# Fitting a nanobody to acetoacetate decarboxylase

A β-strand histidine, with a ring that can both stack and hydrogen-bond, is the landmark of this site on acetoacetate decarboxylase from Actinomycetota. Every structure and binding verdict here came from computation, not measurement.

Target sequence: MNRYAALTRDPETADLGPDGPKMWSLNLVAHYETDADLVAAVLPRPLEPTDPVVRVNLARVDMPNMTVPLQAGTFSVACRHGDVHGYYDLLMLMSTEGAVTGGRETFGEPKKIGAVSLERTGEGVGAEIVGVMQRAGVDIVEIRGPVAEVLDPGPVSERFAFYYKFLLDPAGDGFDHDPTFVRVRRTQENRRAERVDATIVLRDSAVDPVADLPVRRVIDAVFTESHQTQIGTIVGTVPGEWVWPFRHQRYDGLMARLAPVATGSR

Starting nanobody: QVQLQESGGGLVQAGGSLRLSCVASGRDFRVNLMVWFRQAPGKERKFVAAIKDDETRYAESVKGRFTISRDNAKNTVHLQMNSLKPEDTAVYYCHSFFEIIAEFYWGKGTQVTVSS

A model of the two together, with the target as the first chain:
């Protein structure tokens, strides 16, 4: 038997249903206000800025074929395409290679390998929640605080995200094809929800410079246990020249070249 | 957390009226867009009416019969439904956009049944 050989028939797969695969997760989601000009500066065309808001999600995702939950984190800025408001992810950390390669190749998500912890001590009001995104030895995002209020789980919510799906030309001449502009619709139905009186700390990193988008005001932080779905749509293609100036956002080697160089070096 | 609560559904005879309400509450109420959708059994959800600031829009099938309005003092959107027909029978859903967190929310729905 040669499992690398061409399939003689498709293997059985999970039923995805009309809204795509369903996932259970624990999430700590915070929104904070930052500077509007900084948000506008990170958005490739055709995305437009909206409110100067950063969204951070720190999650443990229950994957049915894994013995350990997937660690997942996102760091996103608010934007819109036409009348559709949503988020553009600057950084996504995933604890597994499969989540990174799958997300990059399916949706154009800017995924990197990293660690995301989400811990609770106690239950109900007064319980301490701590979430951390860690990469390259740096705790780049830390969100912590006590549960201040047990919330009604609330209604089903929808959130949109926008991505650029592309591969680089092997001769180094830009993209091999113009990028595909992707929109992902995510739904969330909470089983539980708790408001967290959170503080947010950002730490600089040469490869993940999240601290360049400073915390001016924490808007909210909510811990949830939820059922989530996602499904993507190809919106169209966009000229490579709209996206090329932003490609460093997903490549450590390119991002690291922007780190400050000491003025005394020769 | 955001809360959306629909009310005002029920059973009514053809030609009658109902007034649906959707009360929105949450950390940041600032709601730019409120939409009513409806879903008949075995059908897809369909747009009924929307209000964004002072602008209203209606599905062709309800123009002249339904009126959407907003009471910002009470964080409430209403759908006045007049001259109801059996084909208006559906679950009616409130759908809102909460601007500051850029999220859309669905209510749980309220049943409207129009008998002939």
């Amino acid at each position: 038997m040669n499992r690398y050989a061409a399939l003689t028939r498709d293997p059985e797969t999970a039923d995805l249903g009309p809204d795509g695969p369903k996932m259970w997760s624990l999430n700590l989601v915070a929104h904070y206000e930052t500077d509007a000009d900084l948000v506008a500066a990170v958005l490739p065309r055709p995305l437009e800025p909206t409110d100067p808001v950063v969204r951070v999600n720190l999650a443990r995702v229950d994957m049915p074929n894994m013995t350990v939950p997937l660690q997942a984190g996102t760091f996103s800025v608010a934007c819109r395409h036409g009348d559709v408001h949503g988020y553009y992810d600057l950084l996504m950390l995933m604890s597994t290679e499969g989540a990174v390669t799958g997300g990059r190749e399916t949706f154009g998500e800017p995924k990197k390998i990293g660690a995301v912890s989400l811990e609770r001590t106690g239950e109900g009001v007064g319980a301490e929640i701590v979430g951390v995104m860690q990469r390259a030895g740096v705790d780049i995002v830390e969100i912590r605080g006590p549960v201040a209020e047990v919330l009604d789980p609330g209604p089903v919510s929808e959130r949109f995200a926008f991505y650029y799906k592309f591969l680089l030309d092997p001769a180094g001449d830009g993209f091999d094809h113009d990028p595909t502009f992707v929109r992902v619709r995510r739904t969330q139905e909470n089983r539980r929800a708790e408001r967290v009186d959170a503080t947010i700390v950002l730490r600089d990193s040469a490869v993940d410079p999240v601290a360049d988008l400073p915390v001016r005001r924490v808007i909210d932080a909510v811990f949830t246990e939820s059922h989530q779905t996602q499904i993507g749509t190809i919106v169209g293609t966009v000229p490579g020249e709209w996206v090329w100036p932003f490609r460093h956002q997903r490549y450590d080697g390119l991002m690291a070249r922007l780190a400050p160089v000491a003025t005394g070096s020769r | 957390q955001v809360q959306l609560q629909e009310s005002g559904g029920g059973l009514v005879q053809a030609g009658g009226s109902l007034r649906l309400s959707c009360v929105a509450s949450g950390r940041d109420f600032r709601v730019n867009l409120m939409v009513w959708f409806r879903q008949a059994p075995g059908k897809e959800r369909k747009f009924v009416a929307a209000i964004k600031d002072d602008e209203t829009r209606y599905a062709e099938s309800v123009k002249g019969r339904f009126t959407i309005s907003r009471d910002n003092a009470k964080n409430t959107v209403h759908l006045q439904m007049n001259s109801l027909k059996p084909e208006d029978t559906a679950v009616y859903y409130c759908h809102s956009f909460f601007e500051i967190i850029a999220e859309f929310y669905w209510g749980k729905g309220t049943q409207v049944t129009v008998s002939s």

Numbering is sequential along each chain and follows no antibody scheme. Each variant was built on the best design so far, the incumbent, and compared with it.

## 1. Positions 101, 102 and 105

In the binder's CDR3, isoleucine 101 went to leucine, alanine 102 to asparagine and tyrosine 105 to proline. The starting design had no reliable placement on the target, so their contacts were unknown. For this variant, the predicted strength of binding shrank. It too failed to settle, leaving no contacts to explain the loss.

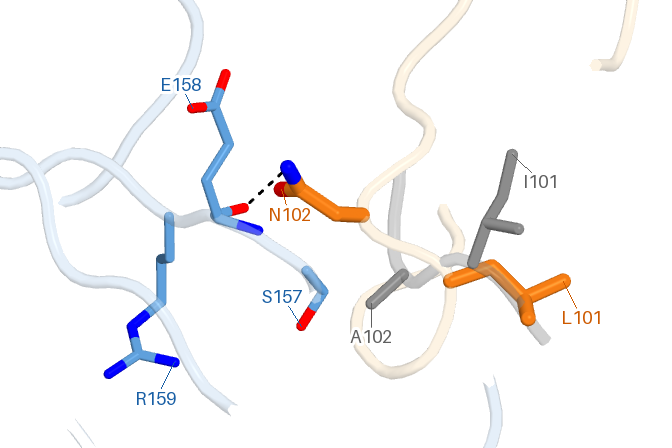
Alanine 102 to asparagine and isoleucine 101 to leucine near target Ser157, Glu158 and Arg159, with the old binder overlaid on the new pose (old side chains gray, new orange, target blue). The close-ups each come from a single predicted structure, whose polar contacts are dashed; a bond that most other predictions lack is treated as absent in the text.

## 2. Position 101

Binder isoleucine 101, still without defined partners, was changed to glutamate. The predicted effect was weaker binding, and the starting design stayed. The placement remained too uncertain to suggest a cause.

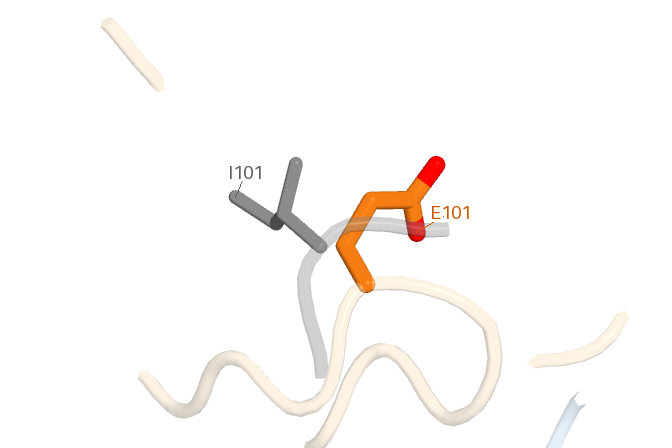
Isoleucine 101 to glutamate, with the old binder overlaid on the new pose.

## 3. Position 100

The neighbouring isoleucine 100, equally unplaced, became leucine. This binder was expected to bind more avidly than the incumbent and replaced it. The nanobody now docked convincingly, with Leu100 against target Asp51 and Ile219. Leucine is the same size as isoleucine but branches farther from the backbone, so the gain probably came from shape.

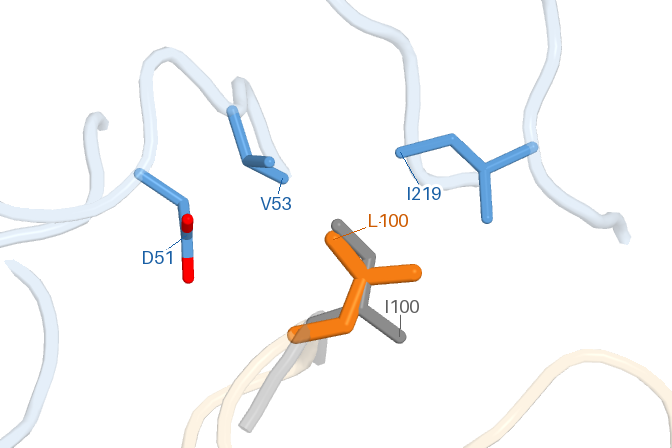
Isoleucine 100 to leucine beside target Asp51, Val53 and Ile219.

## 4. Position 104

Binder phenylalanine 104 was changed to serine. It had rested against target Glu158 and Phe160, with a main-chain hydrogen bond to the backbone of Glu158. The computed call was better, and serine was kept.

Ser104 preserved the backbone bond and added another hydrogen bond to Glu158. Binder Glu103 came to touch and hydrogen-bond to target Ser157, while binder Trp106 lost its bond to Glu158. A small hydroxyl plausibly suited the acidic neighbour better than a bulky ring did.

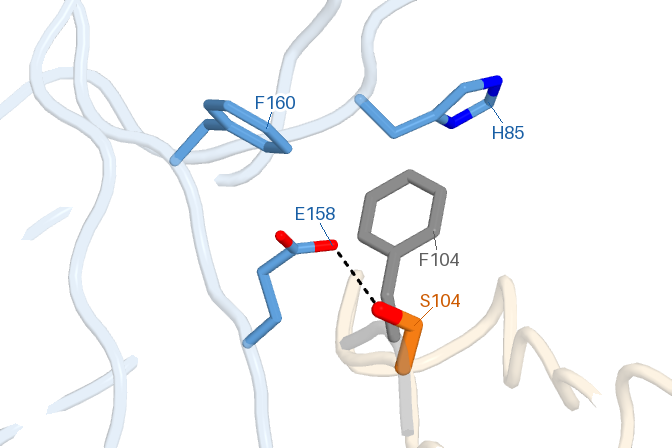
Phenylalanine 104 to serine, with target His85, Glu158 and Phe160.

## 5. Positions 100, 101 and 104

This variant took leucine 100 to isoleucine, isoleucine 101 to tyrosine and serine 104 to asparagine. Leu100 had touched target Asp51 and Ile219, Ile101 had met target His31 and made a backbone hydrogen bond to Tyr87, and Ser104 had held target Glu158. The computed result was far weaker binding, with no dependable docking. Undoing the helpful leucine was a natural suspect, though the three effects could not be separated.

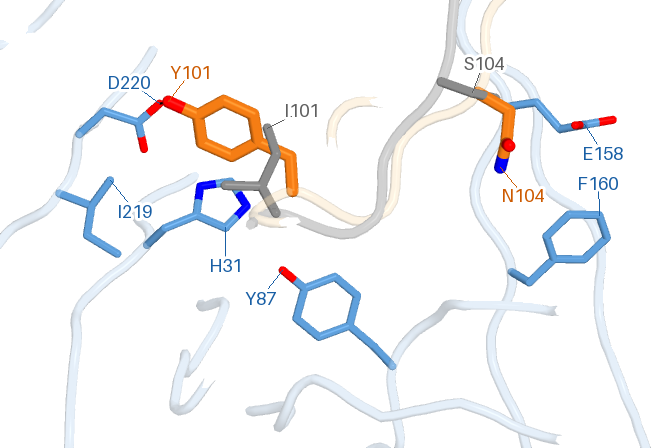
Isoleucine 101 to tyrosine and serine 104 to asparagine among target His31, Tyr87, Glu158 and Phe160.

## 6. Positions 97, 103 and 104

Next came phenylalanine 97 to serine, glutamate 103 to arginine and serine 104 to asparagine. Phe97 had leaned on target His85, Glu103 had engaged target Ser157 and formed a salt bridge with Arg159, and Ser104 had bonded to target Glu158. The changes left a far weaker predicted binder, lacking a clear position. Losing the ring or bringing a positive charge near Arg159 could have hurt, as could the asparagine.

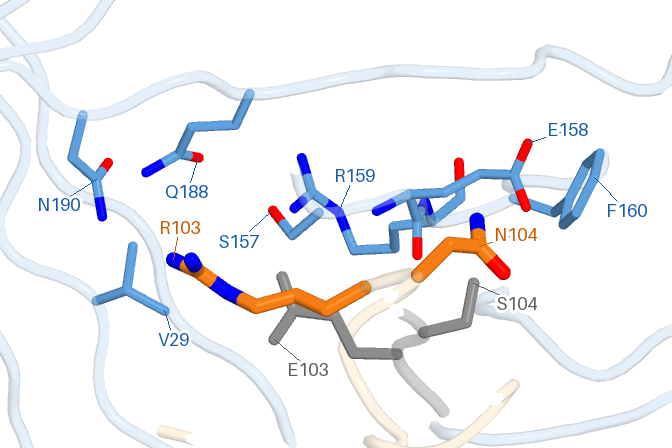
Serine 104 to asparagine and glutamate 103 to arginine, overlaid on the earlier pose near target Ser157, Glu158, Arg159 and Phe160.

## 7. Position 102

Binder alanine 102, nestled against target His85, Gly86 and Tyr87, became tyrosine. Modelled binding strength shrank sharply, and the docking became unreliable. The methyl group had probably occupied a space much too tight for a phenol ring.

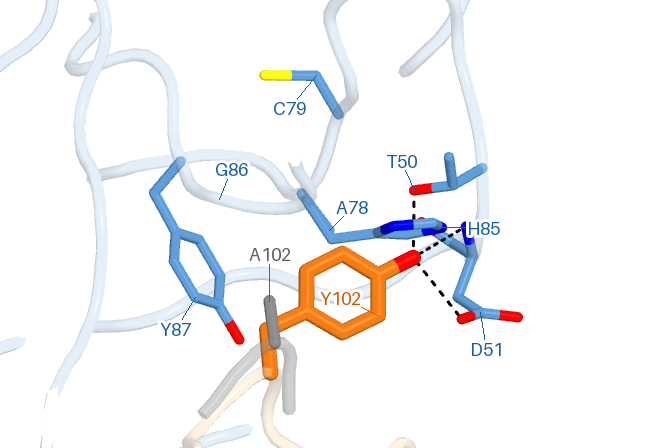
Alanine 102 to tyrosine, with target residues including Asp51, His85, Gly86 and Tyr87.

## 8. Position 104

Binder serine 104, hydrogen-bonded to target Glu158, was changed to aspartate. The predicted effect was much weaker binding. No trustworthy complex emerged, but repulsion between carboxylates was a reasonable inference, since uncharged serine and phenylalanine had both allowed docking.

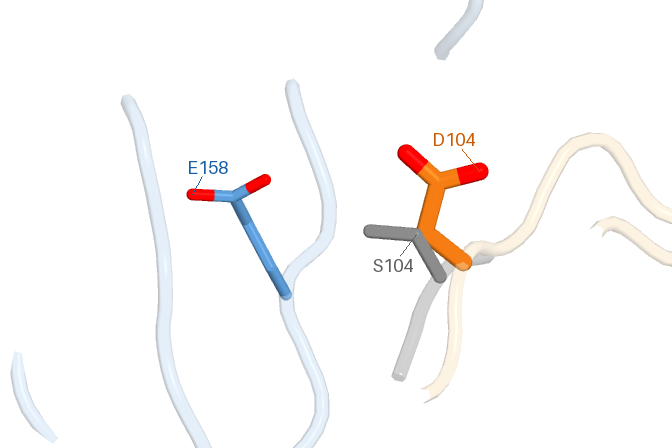
Serine 104 to aspartate beside target Glu158.

## 9. Positions 30, 98 and 99

Arginine 30 went to serine in CDR1, with phenylalanine 98 to tyrosine and glutamate 99 to phenylalanine in CDR3. Only Glu99 had made consistent contact, lying on target His85 and close to the like charge of Asp51. The variant was expected to bind more avidly and became the incumbent.

Phe99 still lay on His85, while Ser30 and Tyr98 found no lasting partners. Binder Arg27 gained a salt bridge to target Asp220, and binder Glu103 lost its bridge to Arg159. Trading a repelled charge for a ring against the histidine may have driven the gain, but that change was never tested alone.

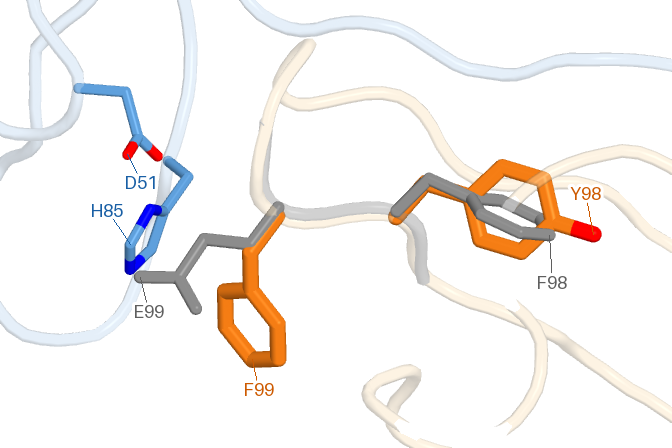
Glutamate 99 to phenylalanine and phenylalanine 98 to tyrosine, with target Asp51 and His85.

## 10. Positions 27, 100 and 102

The changes were arginine 27 to glycine, leucine 100 to isoleucine and alanine 102 to proline. On the target, the old residues had respectively paired with Asp220, touched Asp51 and fitted against His85 through Tyr87. The computed call was far worse, and the binder lost its defined placement. The missing salt bridge, the return of isoleucine and a proline-constrained backbone were all possible causes.

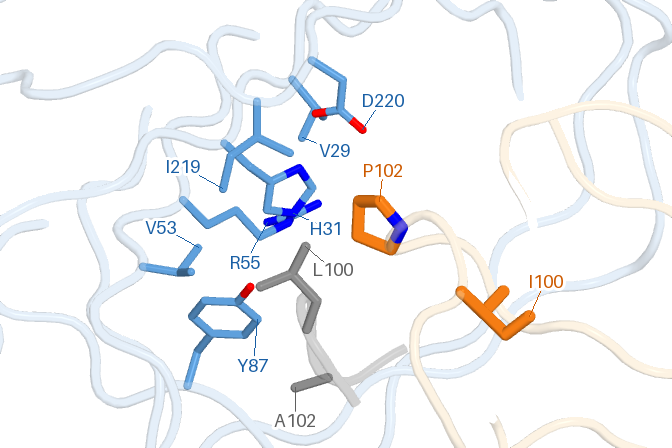
Alanine 102 to proline and leucine 100 to isoleucine, overlaid on the earlier pose near target His31, Val53, Tyr87 and Ile219.

## 11. Position 33

Leucine 33 in CDR1, which had no persistent contact with the target, became valine. The computed outcome was weaker binding, so leucine stayed. Val33 also lacked a partner, although binder Glu103 regained its bridge to target Arg159. The contacts did not explain the loss; poorer support for the loops was one possibility.

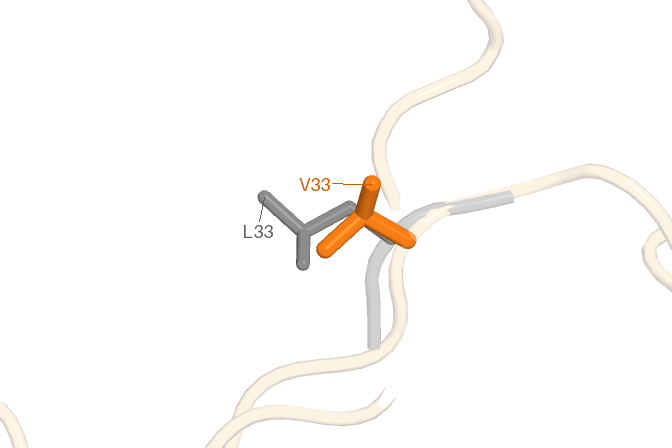
Leucine 33 to valine, with no target residue near enough to show.

## 12. Positions 53, 54 and 97

In CDR2, aspartate 53 went to glycine and aspartate 54 to glutamate, alongside phenylalanine 97 to isoleucine in CDR3. Only Phe97 had steadily touched the target, at His85. These changes left a weaker binder in the prediction.

None of the new residues held a contact, and the reappearance of the bridge from binder Glu103 to target Arg159 did not compensate. Removing the ring from His85 was the likeliest cause, though the CDR2 changes could have contributed.

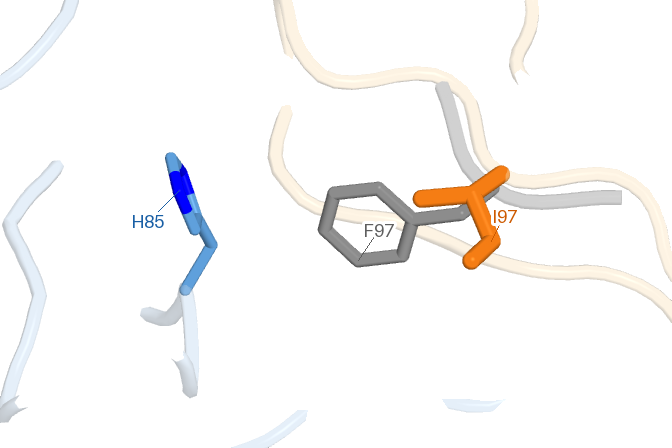
Phenylalanine 97 to isoleucine beside target His85.

## 13. Position 57

Arginine 57, a CDR2 residue without a regular target partner, became lysine. The predicted strength of binding persisted about unchanged, and the incumbent was retained. Lysine made no lasting contact either, as might be expected of a conservative swap outside the interface.

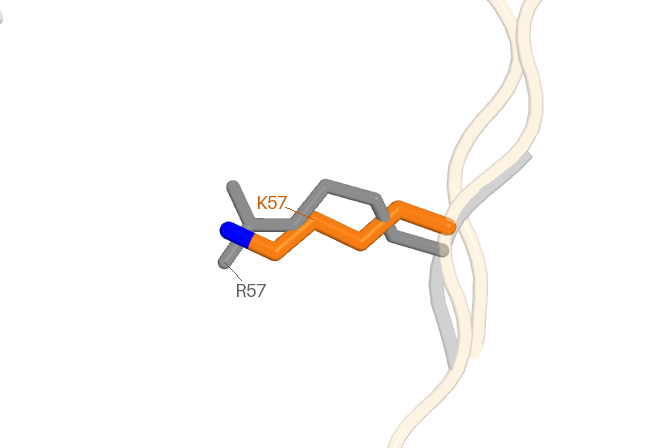
Arginine 57 to lysine, with no target residue in range.

## 14. Positions 31, 32 and 53

Valine 31 and asparagine 32 in CDR1 each went to proline, and aspartate 53 in CDR2 to glycine. None had consistently touched the target. The likely effect, as modelled, was stronger binding, and all three were kept.

The new residues made no stable contacts themselves, but binder Phe29 now reached target Ile219, and binder Leu100 met target Val53 and regained Ile219. The prolines may have stiffened CDR1 in a helpful shape. Gly53 had also appeared in a losing variant, however, and no change here was isolated.

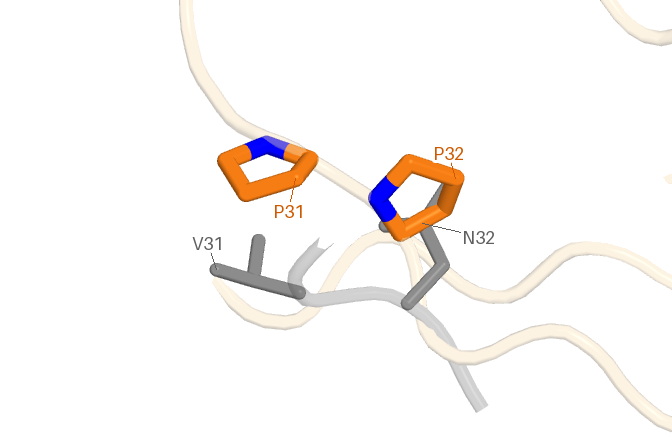
Valine 31 to proline and asparagine 32 to proline, with no target residue close enough to draw.

## The resulting design

Variant 14 was the overall best, with a confidently modelled interface and far better predicted binding than the start. It carried Ser30, Pro31, Pro32, Gly53, Tyr98, Phe99, Leu100 and Ser104.

Final nanobody: QVQLQESGGGLVQAGGSLRLSCVASGRDFSPPLMVWFRQAPGKERKFVAAIKGDETRYAESVKGRFTISRDNAKNTVHLQMNSLKPEDTAVYYCHSFYFLIAESYWGKGTQVTVSS

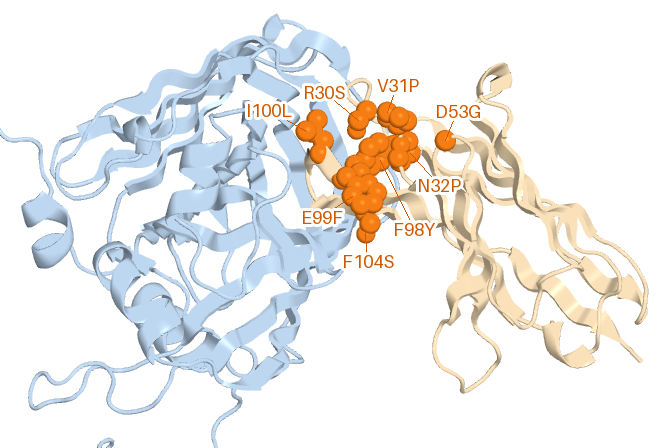
The whole final complex, with the target pale blue, the binder pale orange and side chains that differ from the start as orange spheres.

## What this target wants

The predictions favored an interface carried by CDR3: aromatic rings at binder positions 97 and 99 against target His85, leucine at 100 against Asp51, Val53 and Ile219, isoleucine at 101 on His31, and a small alanine at 102 along His85 through Tyr87. At 104 they favored serine, hydrogen-bonded to target Glu158. The cleanest evidence came from the single changes at 100, 102 and 104.

Around that core, binder Arg27 paired with target Asp220 and binder Phe29 covered Ile219. Binder Glu103, Tyr105 and Trp106 lined the target from Pro155 to Glu158, with Trp106 bonded to the Val156 backbone and once more to Glu158. The binder's N-terminus met target Leu151, Asp152 and Pro155.

The predictions disfavored isoleucine at binder position 100, bulk at 102, acidic residues at 101 and 104 (and possibly 99), and valine at 33. A salt bridge to target Arg159 appeared dispensable. They favored a closely fitting, largely hydrophobic loop that kept negative charge away from target Asp51 and Glu158.